Point mutations in a minibinder against the histidine biosynthesis protein HisIE

The target is the bacterial histidine biosynthesis bifunctional protein HisIE.

Target sequence: MTTENKIASDIKLDFSKLNGLVPAVLQHAETKEVLMVGFMDEEAWEQTVETGLVTLFRRTLGRVQVKGEEDGKFVNVRRIVVDCDVDTVLLEVVPESPVCHYGYQSCFIKEILPKK

Starting binder sequence: GLEEKAAIVEEIARRVAAGTLTTEELKYYLILLFRIKRALRKELKVTSGKDAERRREIIELAKEARAATREALQ

All structures, and the direction of every change in binding, are computational predictions that have not been checked by measurement.

The first variant carries I31Y, in helix 2 of the binder, where Ile31 rests against the target's Leu53, Val66 and Phe74. The result is a predicted loss, and the starting sequence remains the working design. The model cannot place the variant on the target with confidence. One plausible reading is that this hydrophobic patch suits a compact aliphatic side chain better than a bulky ring with a polar tip.

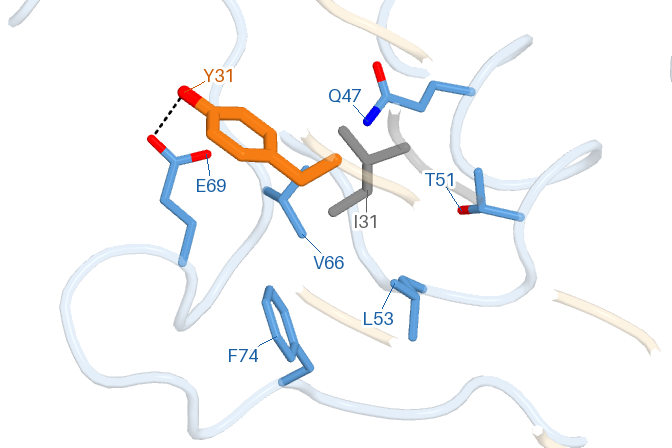
Binder mutation I31Y, with the old side chain in gray, the new one in orange, and target residues including Leu53, Val66 and Phe74 in blue. Throughout, dashed lines are the polar contacts of just the one model drawn; a bond that most other predictions lack is treated as absent in the text.

R38H replaces a helix 2 arginine that lies against the target's Glu43 and forms a salt bridge with it. Computed binding is essentially unchanged, and the working design keeps Arg38. His38 still touches Glu43 but makes no salt bridge, which suggests that contact here may matter more than the charge pair.

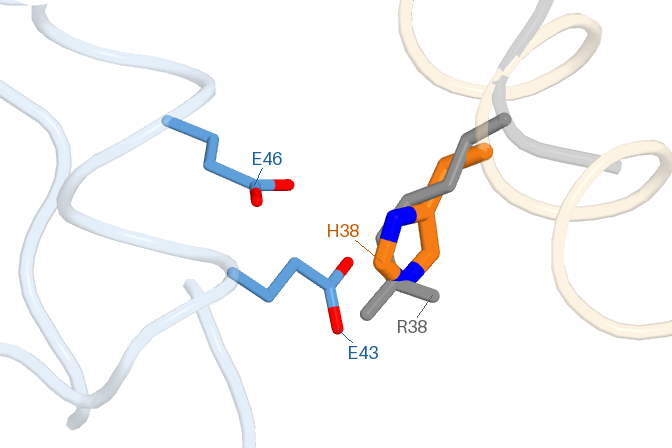
R38H beside target Glu43 and Glu46.

F34N alters the helix 2 phenylalanine that lies across Glu46, Gln47 and Glu50 on a target helix. This variant is less likely to bind, by the model, and is set aside. No reliable bound arrangement emerges. Asparagine is probably too small and polar to cover the aliphatic parts of those side chains as the ring does.

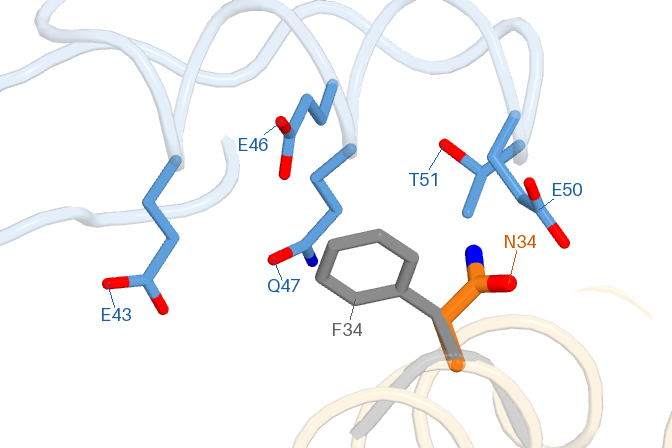
F34N laid onto the working design's pose, near target Glu46, Gln47 and Glu50.

In R38N, the binder arginine paired with target Glu43 becomes asparagine. The mutation is computed to be unfavorable and is not kept. The variant's position on the target is uncertain, so its contacts cannot be read. Since histidine is tolerated, lost charge alone is an unlikely cause, and asparagine may offer too little reach or surface to lie against Glu43.

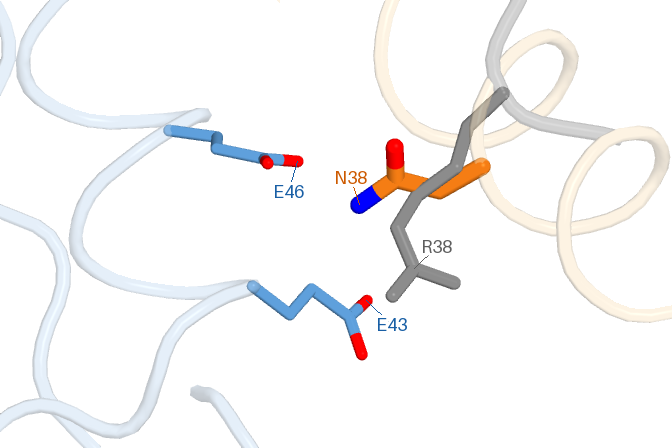
R38N with target Glu43 and Glu46.

E24V changes a glutamate early in binder helix 2 that sits against Gly72 in a target loop. Computed binding goes up, and the variant becomes the working design. Val24 only grazes Gly72, so added packing is an unlikely explanation. That target loop carries Glu69, Glu70 and Asp71, and removing a nearby negative charge may ease repulsion.

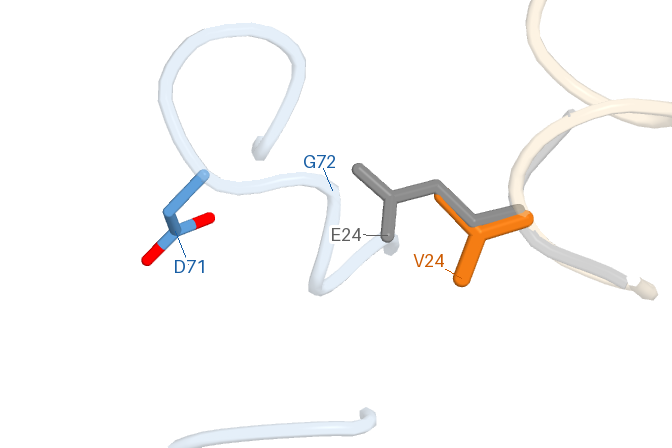
E24V next to target Asp71 and Gly72.

I31E puts glutamate in place of the binder isoleucine that contacts target Leu53, Val66 and Phe74. A large predicted loss follows, and Ile31 stays. The model finds no dependable placement for this variant. Burying a carboxylate among nonpolar side chains strips it of water without supplying a partner, which could explain why glutamate is penalized more heavily than tyrosine.

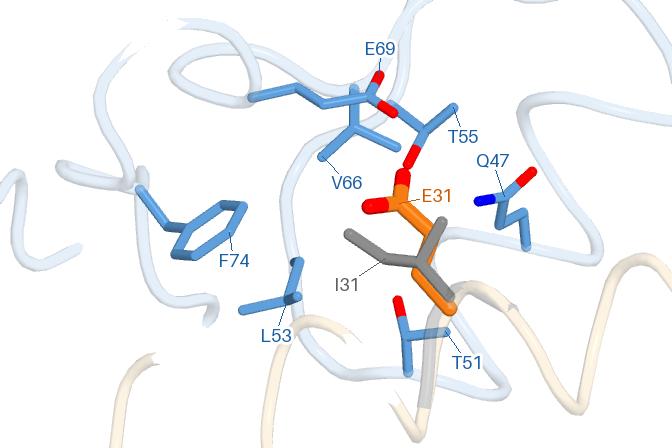
I31E laid onto the working design's pose, with target residues including Leu53, Val66 and Phe74.

R35M exchanges the helix 2 arginine that forms a salt bridge with Glu69 in the target loop. By the model, the variant is less likely to bind, and it is dropped. Met35 has no such bridge and makes only glancing contact with target Glu43 and Gln47. A long but neutral side chain apparently cannot replace the charge pair.

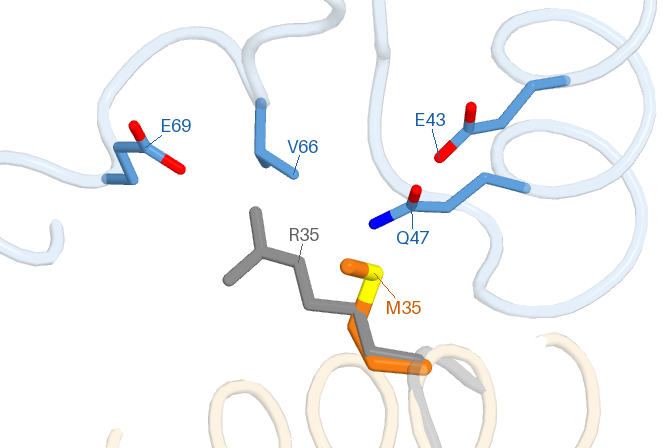
R35M among target Glu43, Gln47, Val66 and Glu69.

L32E affects a helix 2 leucine that has no persistent contact with the target. The mutation is computed to be favorable and joins E24V in the working design. Glu32 makes no lasting contact either, but Arg70, in binder helix 3, gains a hydrogen bond to the backbone of target Glu50. The effect may be indirect, perhaps through a shift in how the binder's helices sit; contacts at position 32 do not explain it.

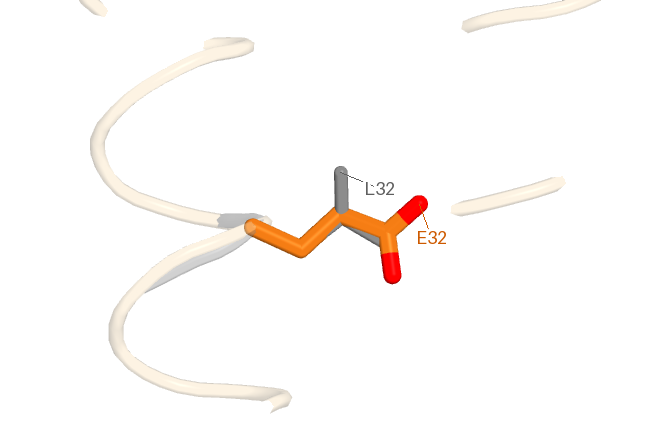
L32E, with no target residue near enough to be drawn.

K27F replaces a helix 2 lysine that lies along target Leu53 and Phe74, hydrogen bonds to Asn76 and forms a salt bridge with Glu96. Computed binding goes down sharply, and Lys27 is retained. Phe27 keeps the nonpolar contacts but loses the polar ones, while the hydrogen bond from binder Arg70 moves from the backbone of target Glu50 to that of Thr51. The missing amino group is the likely cause, since a phenyl ring can imitate only the hydrocarbon stem of lysine.

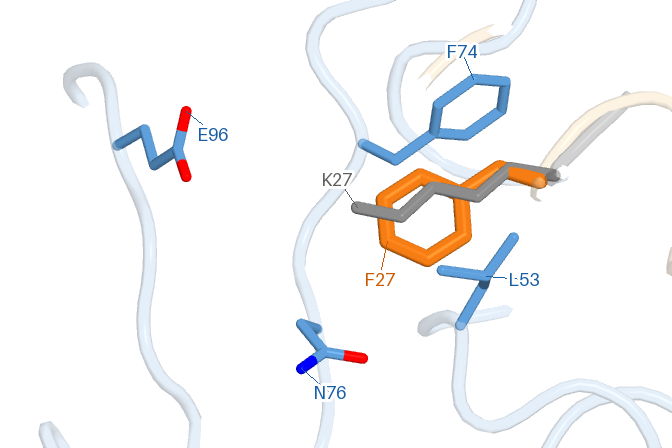
K27F with target Leu53, Phe74, Asn76 and Glu96.

F34Q substitutes glutamine for the binder ring that, in the working design, covers target Glu43, Glu46, Gln47 and Glu50. The predicted loss is large, and the mutation is discarded. Gln34 reaches only Gln47 and Glu50. The backbone of binder Ile31 gains a hydrogen bond to target Gln47, but binder Arg38 loses its salt bridge to Glu43. Together with F34N, this suggests that the target helix favors a broad nonpolar face over an amide.

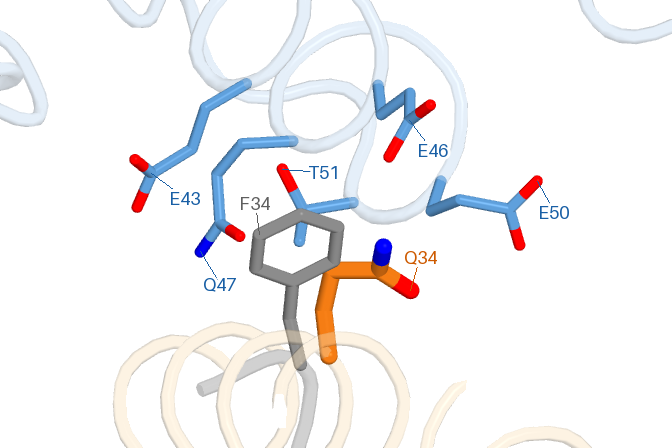
F34Q and target Glu43, Glu46, Gln47, Glu50 and Thr51.

R70H changes the helix 3 arginine that hydrogen bonds to the backbone of target Glu50. It brings a predicted gain and is carried into the working design. His70 preserves that bond and also settles against target Thr51. Nearby, binder Arg66 trades its hydrogen bond to the Glu50 backbone for a salt bridge with the same residue. The compact ring may fit the end of the target helix more closely, although its contribution cannot be separated from the rearrangement of Arg66.

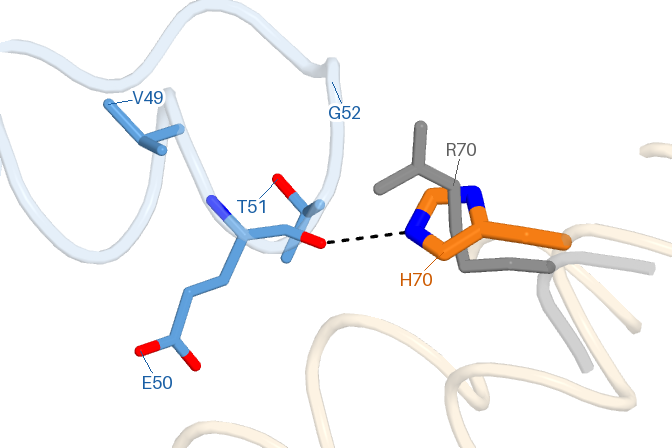
R70H beside target Val49, Glu50, Thr51 and Gly52.

Y28Q alters a helix 2 tyrosine that nestles against target Glu69, Gly72 and Phe74 and hydrogen bonds to the backbone of Glu69 and Gly72. Computed binding goes down, so Tyr28 remains. Gln28 merely brushes Phe74, and binder Ile31 picks up a contact with Glu69. Although glutamine can form hydrogen bonds, it seems to lack the reach and rigid surface needed to engage this loop.

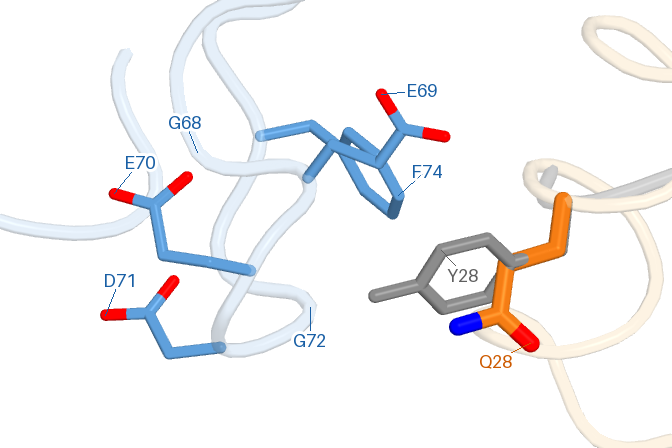
Y28Q with target residues Gly68 through Gly72 and Phe74.

K27R places arginine at the binder lysine that contacts target Leu53, Phe74, Asn76 and Glu96. The exchange is computed to be unfavorable and is not adopted. Arg27 maintains the nonpolar contacts and the Glu96 salt bridge, but not the hydrogen bond to Asn76. Positive charge thus appears to meet only part of the requirement, with the smaller tip of lysine better shaped to serve both polar partners.

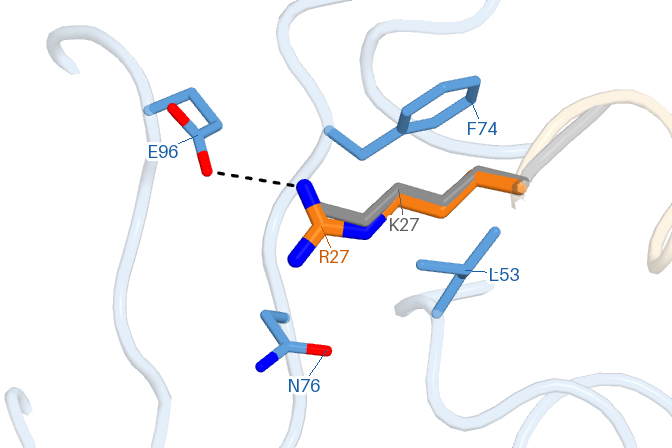
K27R near target Leu53, Phe74, Asn76 and Glu96.

K27Y converts the same lysine, with its stem on target Leu53 and Phe74 and its tip at Asn76 and Glu96, to tyrosine. This variant is far less likely to bind, by the model, and the working design is unchanged. Tyr27 retains only the contacts with Leu53 and Phe74, and binder Phe34 loses touch with target Glu43. Both aromatic replacements cost more than arginine, consistent with a need for positive charge that a hydroxyl cannot meet.

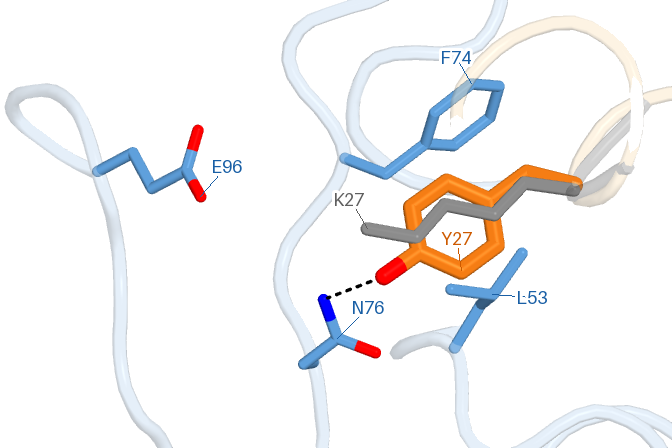
K27Y alongside target Leu53, Phe74, Asn76 and Glu96.

Y28V puts valine in place of the binder tyrosine that leans on target Phe74 and bonds to the loop backbone at Glu69 and Gly72. The outcome is a large predicted loss, and the tyrosine is kept. Val28 has just a faint contact with Phe74 and no hydrogen bonds to the loop. It is shorter than glutamine, has no polar group and is less suited to a helix, any of which might account for the heavier penalty.

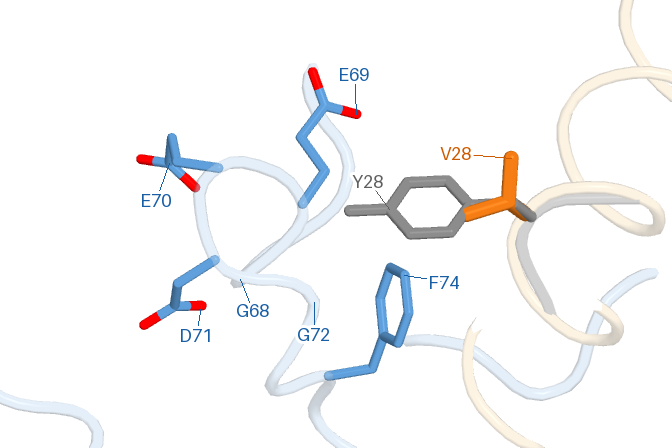
Y28V with target residues including Glu69, Gly72 and Phe74.

R35K swaps the binder arginine that pairs with target Glu69 for lysine. Computed binding stays about level, and Arg35 remains in the working design. Lys35 forms the same salt bridge. Set beside R35M, this implies that the position needs a positive charge within reach of Glu69 and that either basic side chain can supply it.

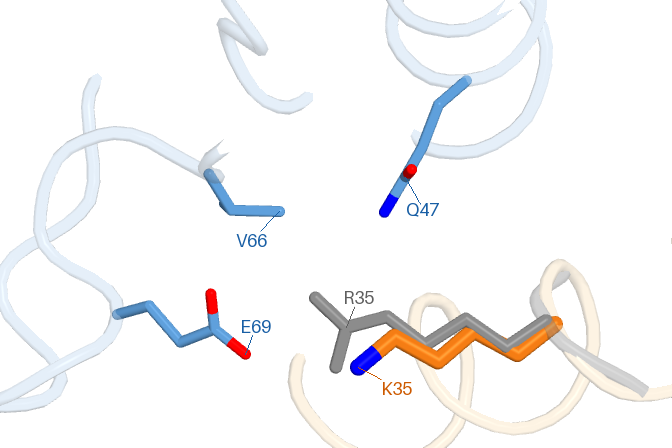
R35K with target Gln47, Val66 and Glu69.

The best design of the series is E24V+L32E+R70H. By the model it is far more likely to bind than the starting design, and its interface is predicted with confidence.

Final binder sequence: GLEEKAAIVEEIARRVAAGTLTTVELKYYLIELFRIKRALRKELKVTSGKDAERRREIIELAKEARAATHEALQ

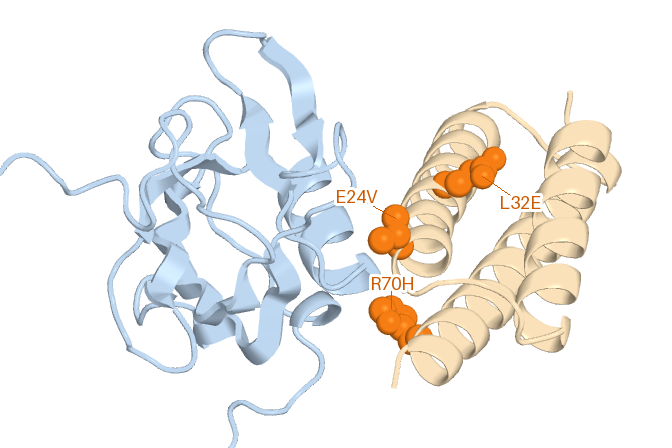
The whole final complex, with the target in pale blue, the binder in pale orange and the side chains changed by E24V+L32E+R70H as orange spheres.

Against this target, the predictions favor a binder whose helix 2 covers a hydrophobic patch and meets the surrounding glutamates with basic side chains. Binder Lys27, Tyr28, Ile31 and Phe34 appear to carry the interface. Position 27 does best with lysine, which reaches both Asn76 and Glu96 on the target, and position 28 with tyrosine, which packs against the target loop and bonds to its backbone. Position 31 favors a compact hydrophobic side chain for target Leu53, Val66 and Phe74, and position 34 an aromatic face along the target helix.

Around this core, the predictions favor arginine or lysine at binder position 35, arginine or histidine at 38, histidine at 70 and valine over glutamate at 24. Glutamate is also preferred to leucine at 32, for reasons that remain unclear. Binder Leu30 contacts target Thr51, and binder Lys37 and Arg66 pair with target Glu50, but no variant tests these positions. The changes to avoid, by the model, are aromatic rings or even arginine at 27, shorter side chains at 28, a bulky ring or negative charge at 31, amides at 34, loss of charge at 35 and asparagine at 38.